Q: The target is competence protein ComFB from Zhongshania: MLISDRITNFSEILLEDAIAKRQLEKSMSEEHLQDVICLTLNQLRPQYVKSTMDMRINLSPEEYQSALRGIDTALEKAISIVKSGRREAMRD

The starting nanobody, numbered sequentially, is: DVQLQESGGGLVQAGGSLRLSCAASGSIDDFSYVGWWRQAPGKEREFVARIRLSKNPKLADSVKGRFTISIDSAENTLALQMNRLKPEDTAVYYCFAVDLNLYWGQGTQVTVSS

Predicted starting complex, target first:
């Protein structure tokens, strides 16, 4: 039995959409993309929901917009961290 | 800035059908989330249907089997086909689109008489 067959983290769903819109799978190595995903999700509170429930049905459009902005902010931060470490010495 | 414009509302007898359209001034394919909400007089807005371009559509339980949501990318429009309409479906129907910004249409009245 897999927990992922029964529940999902809503932040992962939103992050998948953000990654696709930015086409990050095409612009990053798999290793760097995994770092970005981990760094992004670790900045966010988990929002576990049943796999049969669509969180967007329960959120107003305004709440959905706010969630997307939170994901985007966390994602930009994660990308910056990974790009800094990939090129030269990490900056503080 | 994206502008959304609904059309297709009107008066219909119970059991009838209507098709709502929502035209977008920007590319509708660029949004994370597009759909329809409705608001009857004196009530809060309620969810009707939504669709993401890469995912199956979702509909409110009260309209499943009667309503269908679709995107016509060539015409850059979002559609809501409403069949077997009931008086309880009477409301102003709003198109919406969400990415980092939130856009609403002006609304179109649907009135279902018994």
């Amino acid at each position: 039995m897999l927990i992922s067959d029964r529940i999902t983290n809503f932040s992962e769903i939103l992050l998948e959409d953000a990654i696709a819109k930015r086409q990050l799978e095409k612009s990053m190595s798999e290793e760097h993309l995994q770092d970005v995903i981990c760094l992004t999700l670790n900045q966010l509170r988990p929002q576990y929901v049943k796999s049969t429930m669509d969180m967007r049905i329960n959120l107003s459009p305004e709440e959905y917009q706010s969630a997307l902005r939170g994901i985007d902010t966390a994602l930009e931060k994660a990308i910056s961290i990974v790009k800094s470490g990939r090129r030269e010495a990490m900056r503080d | 800035d994206v502008q959304l414009q609904e059309s297709g509302g009107g008066l219909v007898q119970a059991g009838g059908s209507l098709r709502l359209s929502c035209a977008a001034s920007g590319s509708i394919d660029d949004f994370s989330y597009v759909g329809w909400w409705r608001q009857a007089p004196g009530k809060e807005r309620e969810f009707v249907a939504r669709i993401r371009l890469s995912k199956n559509p979702k509909l409110a339980d009260s309209v499943k089997g009667r309503f269908t949501i679709s995107i016509d990318s060539a015409e850059n429009t979002l559609a809501l086909q409403m069949n077997r309409l009931k008086p309880e479906d009477t409301a102003v129907y709003y198109c919406f689109a969400v990415d980092l910004n939130l856009y609403w249409g002006q609304g179109t009245q649907v009135t279902v008489s018994s």

A: All structures and binding effects here come from computation, not measurement.

Q: After L100Q, does the binder bind more or less avidly?

A: Far less avidly, the prediction suggests. In CDR3, Leu100 lies against the target's Leu68, Arg69 and Asp72, its backbone hydrogen-bonding to Gln65 and Arg69. The variant has no reliable pose, perhaps because polar glutamine replaces that hydrophobic contact poorly.

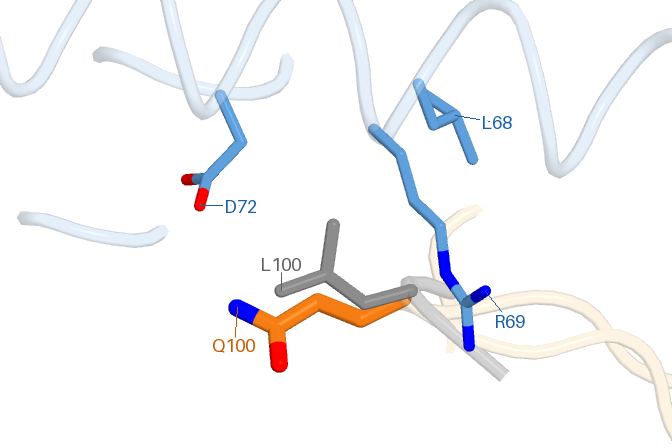
L100Q overlaid on the earlier pose, with the old side chain gray, the new one orange, and target Leu68, Arg69 and Asp72 blue. Only one of the repeated predictions is pictured each time, with dashes for its possible hydrogen bonds; the text counts only contacts that most of the models share.

Q: Would V98F be considered affinity-maturing?

A: No, it sharply erodes predicted affinity. Val98 in CDR3 rests on target Gln65, and with phenylalanine no convincing complex forms. The ring may not fit.

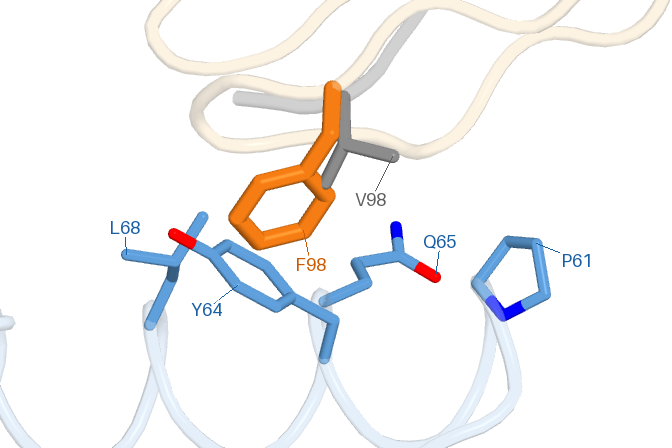
V98F overlaid on the earlier pose, near target Pro61, Tyr64, Gln65 and Leu68.

Q: Is Y33V likely to harm binding?

A: No, it is predicted to help, and becomes the baseline. Like the tyrosine, Val33 in CDR1 contacts target Tyr64. The binder's Arg50 now touches and hydrogen-bonds to that ring, while its Arg52 loses a salt bridge to target Asp17. A purely nonpolar residue may suit this spot better.

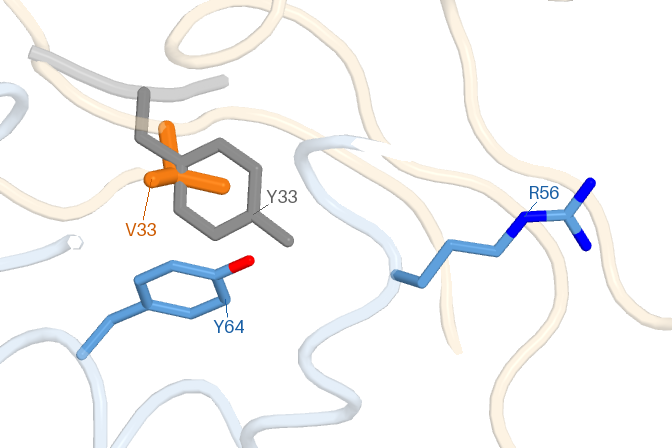
Y33V with target Arg56 and Tyr64.

Q: Does L53I+S54R+F96E gain or lose affinity against that baseline?

A: It loses much of its predicted affinity, with no dependable pose. In CDR2, Leu53 touches target Phe10, Leu14, Asp17 and Tyr64, and Ser54 touches Met55. Phe96 in CDR3 covers target Pro61. Two charges arrive at nonpolar contacts, but no single mutation can be blamed.

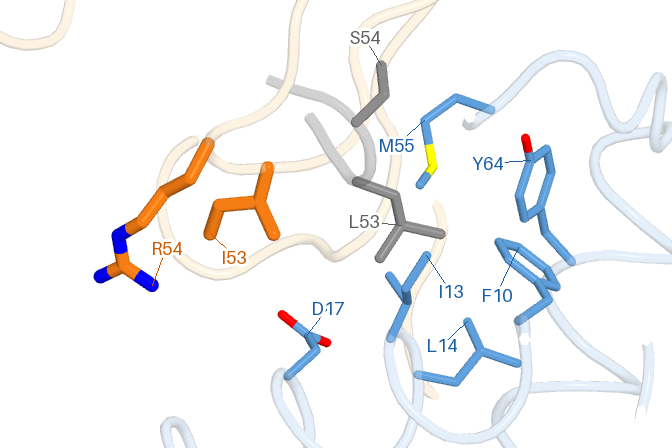
L53I+S54R overlaid on the earlier pose, near target Phe10, Leu14, Asp17, Met55 and Tyr64.

Q: Is binding tighter or weaker after S54Q?

A: Much weaker, as modelled. Gln54 loses serine's contact with target Met55, and the binder's Ser32 loses its hydrogen bond to target Asp17. This position may need a small residue.

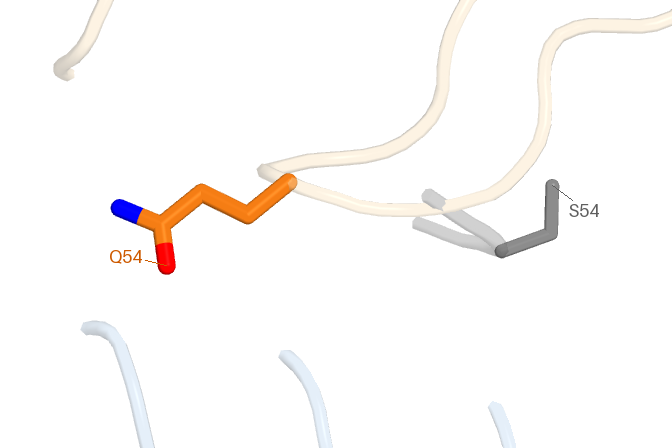
S54Q, with the old binder overlaid on the new pose.

Q: Would F31W+N101R mature affinity?

A: No, computed affinity falls steeply and the pose becomes uncertain. Phe31 in CDR1 only grazes target Lys21, whereas Asn101 in CDR3 hydrogen-bonds to Arg69. Two facing arginines could repel, though the tryptophan may also contribute.

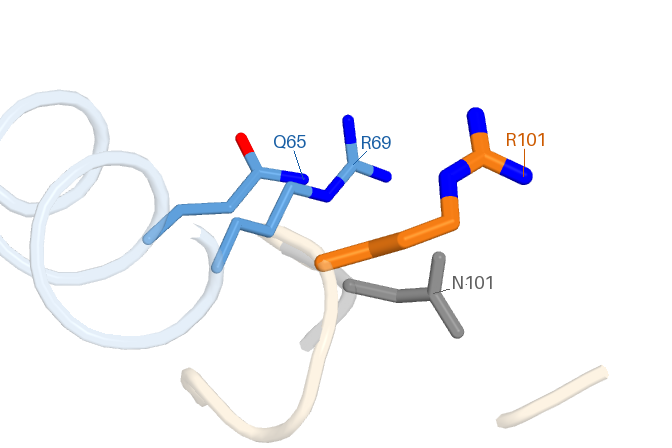
N101R overlaid on the earlier pose, near target Gln65 and Arg69.

Q: Is S32T likely to be harmful?

A: No, it is predicted to be neutral, so the baseline stays. Threonine keeps this CDR1 serine's hydrogen bonds to target Asp17 and Lys21 and its contact with Leu68. It adds packing against Asp17, while the binder's Leu102 loses touch with target Gln65.

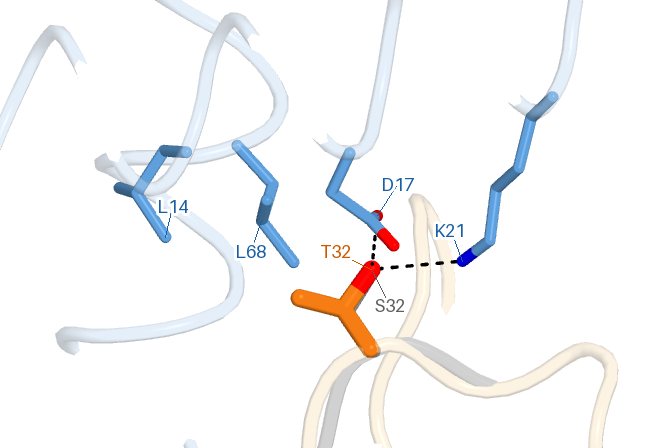
S32T with target Leu14, Asp17, Lys21 and Leu68.

Q: Does F31W+S32G+V33I gain or lose affinity?

A: It loses heavily in the prediction, and no trustworthy pose emerges. Glycine removes the hydroxyl that serves target Asp17 and Lys21, while both neighbours grow, including the one against target Tyr64. Their effects cannot be separated.

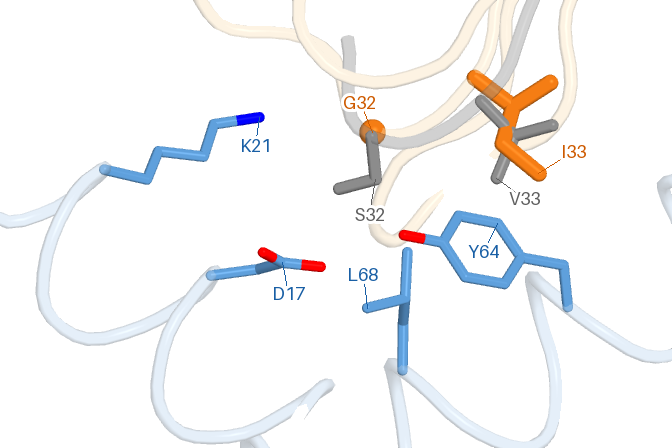
S32G+V33I with target Asp17, Lys21, Tyr64 and Leu68.

Q: After N101L, does the binder bind more or less avidly?

A: Far less avidly, by prediction, with no settled pose. Leucine is about asparagine's size but cannot accept a hydrogen bond from target Arg69, which suggests that bond matters.

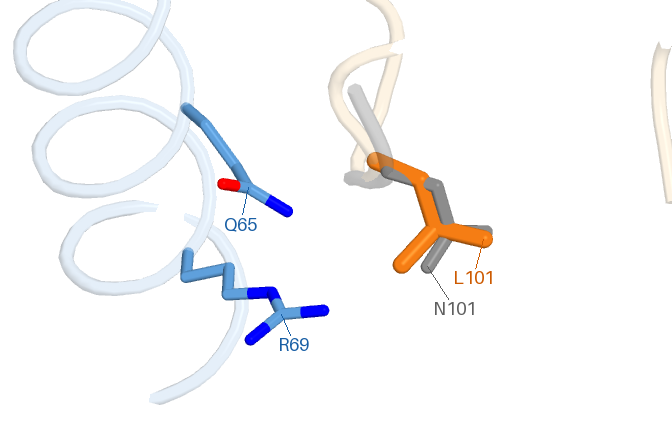
N101L overlaid on the earlier pose, near target Gln65 and Arg69.

Q: Would V98P count as affinity-maturing?

A: No, predicted affinity drops greatly. The baseline's Val98 nestles among target Pro61, Tyr64 and Gln65, and the variant cannot be placed reliably. Proline may distort the loop or lack the shape to fill that space.

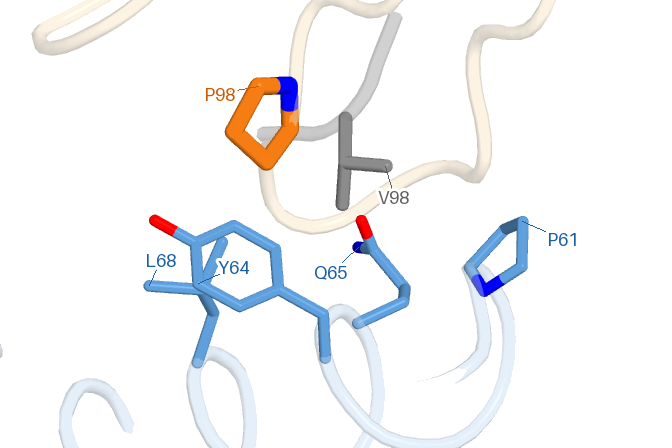
V98P with target Pro61, Tyr64, Gln65 and Leu68.

Q: Is R50Y+D99N+L102N likely to harm binding?

A: Yes, severely, according to the prediction, which finds no clear pose. Arg50 in CDR2 hydrogen-bonds to target Tyr64 and the backbone of Met55 and Ile57. In CDR3, Leu102 covers target Pro61, Glu62 and Gln65, while Asp99 hardly reaches the target. Replacing either well-engaged residue could be costly.

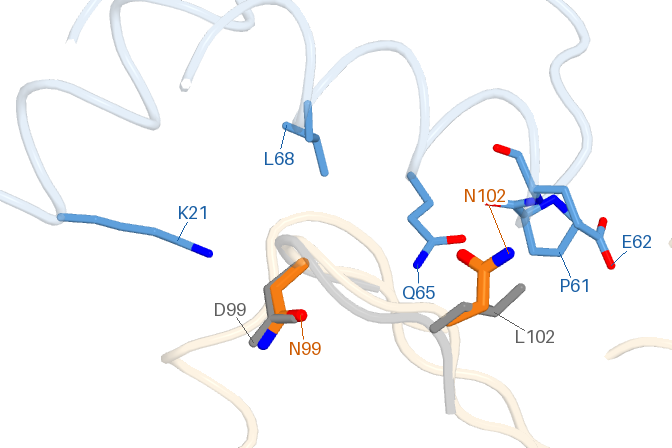
D99N+L102N overlaid on the earlier pose, near target Lys21, Pro61, Glu62, Gln65 and Leu68.

Q: Does S32T+R52I gain or lose affinity?

A: It gains predicted affinity and becomes the baseline. Arg52 in CDR2 had no stable partner, whereas Ile52 packs against target Phe10, Met55 and Tyr64. Thr32 keeps target Lys21 and Leu68 but loses the Asp17 bond. Since S32T alone is neutral, isoleucine on that hydrophobic patch probably supplies the gain.

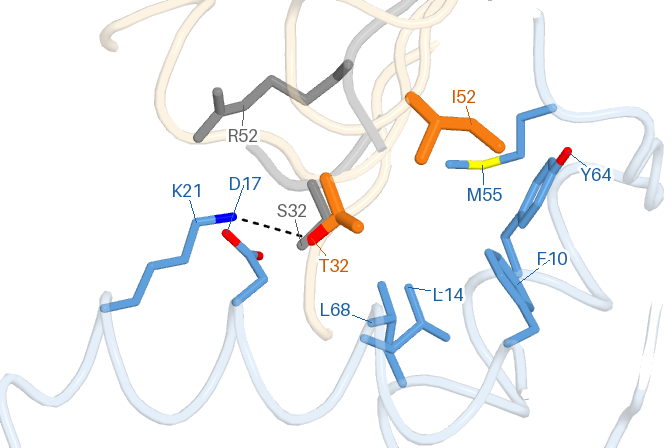
S32T+R52I with target Phe10, Asp17, Lys21, Met55, Tyr64 and Leu68.

Q: Is binding tighter or weaker after T32D+R50Y+N101S?

A: Much weaker, in the model. Asp32 forms a salt bridge with target Lys21 but sits near the like-charged Asp17. Tyr50 bonds to target Tyr64 and touches Ile57, yet loses arginine's bonds to the target backbone. Ser101 loses the bond to target Arg69. Any of these could contribute.

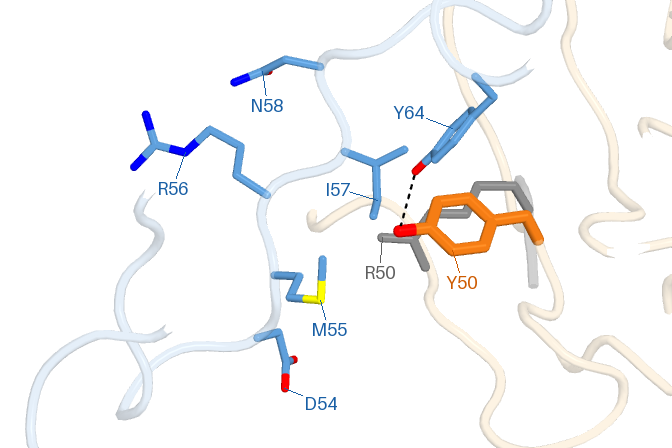
R50Y with target Met55, Arg56, Ile57 and Tyr64.

Q: Would V33F mature affinity?

A: No, computed affinity stays about flat, and valine remains. Phe33 reaches beyond target Tyr64 to Phe10, Leu14 and Leu68, but the binder's Ile52 loses its Tyr64 contact. The gains and losses may cancel.

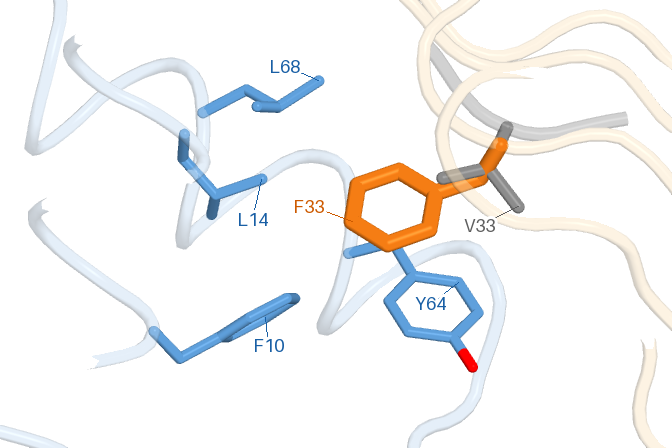
V33F with target Phe10, Leu14, Tyr64 and Leu68.

Q: Is L100F+N101D likely to be harmful?

A: Yes, it is predicted to weaken binding. Phe100 keeps the backbone bonds and touches target Leu68 and Asp72, but no longer packs against Arg69. Asp101 turns the hydrogen bond with that arginine into a salt bridge, yet the pair still fares worse.

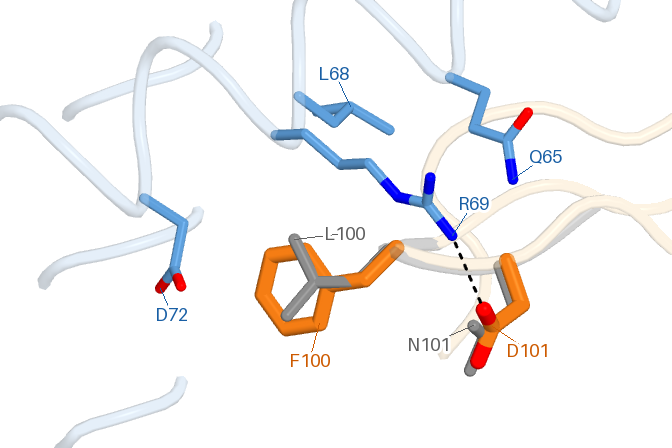
L100F+N101D with target Gln65, Leu68, Arg69 and Asp72.

Q: Does D30G gain or lose affinity?

A: Neither; predicted affinity is conserved and the baseline stays. This CDR1 position bonds to target Lys21 through its backbone, which glycine does too.

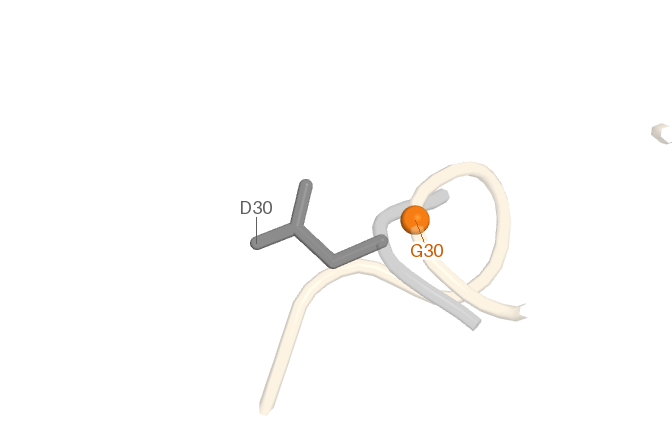
D30G in close-up.

Q: After D30G+N56Y+P57I, does the binder bind more or less avidly?

A: More avidly, the prediction indicates, and all three carry forward. Gly30 keeps the bond to target Lys21. In CDR2, Asn56 touched target Met55, whereas Tyr56 lies against Met53, and position 57 has no lasting contact either way. With D30G neutral alone, the gain probably comes from aromatic packing on methionine, an altered loop, or both.

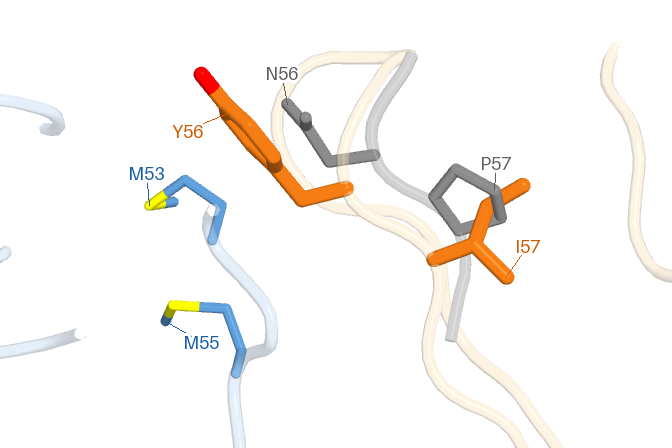
N56Y+P57I with target Met53 and Met55.

Q: Would V98T+L100W be affinity-maturing?

A: No, it greatly erodes predicted affinity. The more polar Thr98 only brushes the residues valine packed against. Trp100 keeps the backbone bonds but loses target Leu68, and the binder's Asn101 loses its bond to target Arg69. New CDR2 contacts apparently do not compensate.

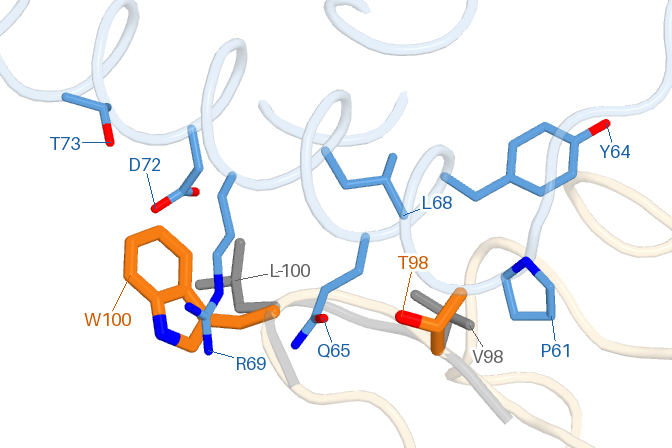
V98T+L100W with target Pro61, Tyr64, Gln65, Leu68, Arg69 and Asp72.

Q: Is I52L+Y56F+D99W likely to harm binding?

A: Yes, a large loss is predicted, with no credible pose. Leucine reshapes the contact with target Phe10 and Tyr64, phenylalanine drops a hydroxyl from the ring beside Met53, and tryptophan adds bulk where Asp99 skims Gln65 and Leu68. The contacts do not single out a cause.

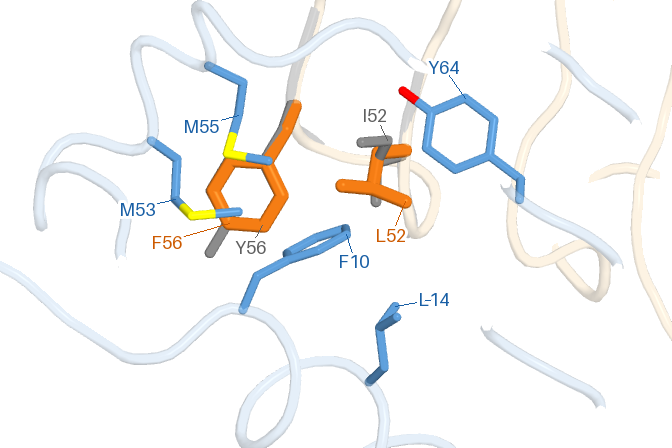
I52L+Y56F overlaid on the earlier pose, near target Phe10, Met53, Met55 and Tyr64.

Q: Which design is best overall?

A: The one with D30G+S32T+Y33V+R52I+N56Y+P57I, predicted to bind far better than the start and in a well-defined pose: DVQLQESGGGLVQAGGSLRLSCAASGSIDGFTVVGWWRQAPGKEREFVARIILSKYIKLADSVKGRFTISIDSAENTLALQMNRLKPEDTAVYYCFAVDLNLYWGQGTQVTVSS

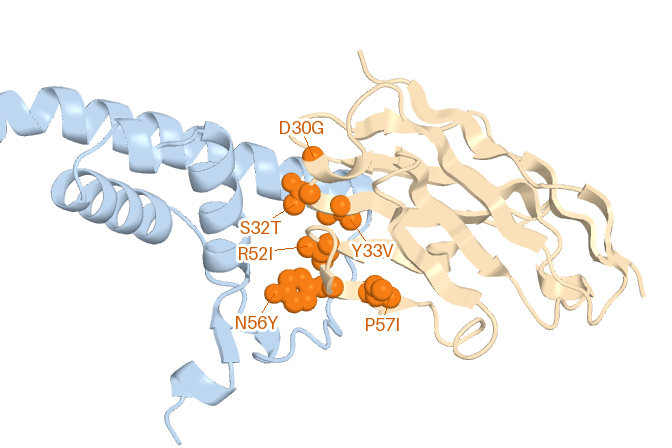
The final complex, target pale blue and binder pale orange, with changed side chains as orange spheres.

Q: What does this target want from a binder?

A: The predictions favor nonpolar residues around target Tyr64 and Phe10: valine or phenylalanine at binder position 33, and isoleucine at 52. Along the target helix from Pro61 to Asp72, they favor keeping Phe96, Val98, Leu100 and Leu102. The framework adds Trp37 and Trp104 on target Pro61, and Arg45 paired with Glu62.

The preferred polar contacts are Arg50 to target Tyr64 and the nearby loop backbone, Asn101 to Arg69, and serine or threonine at 32 to Lys21. Tyr56 with Ile57 is favored as a pair, while position 30 needs apparently only its backbone.

The predictions argue against longer side chains at 54, a ring at 98, glutamine at 100 and leucine at 101. Designs with aromatics at 100 or tyrosine at 50 also fare worse, though always alongside other mutations.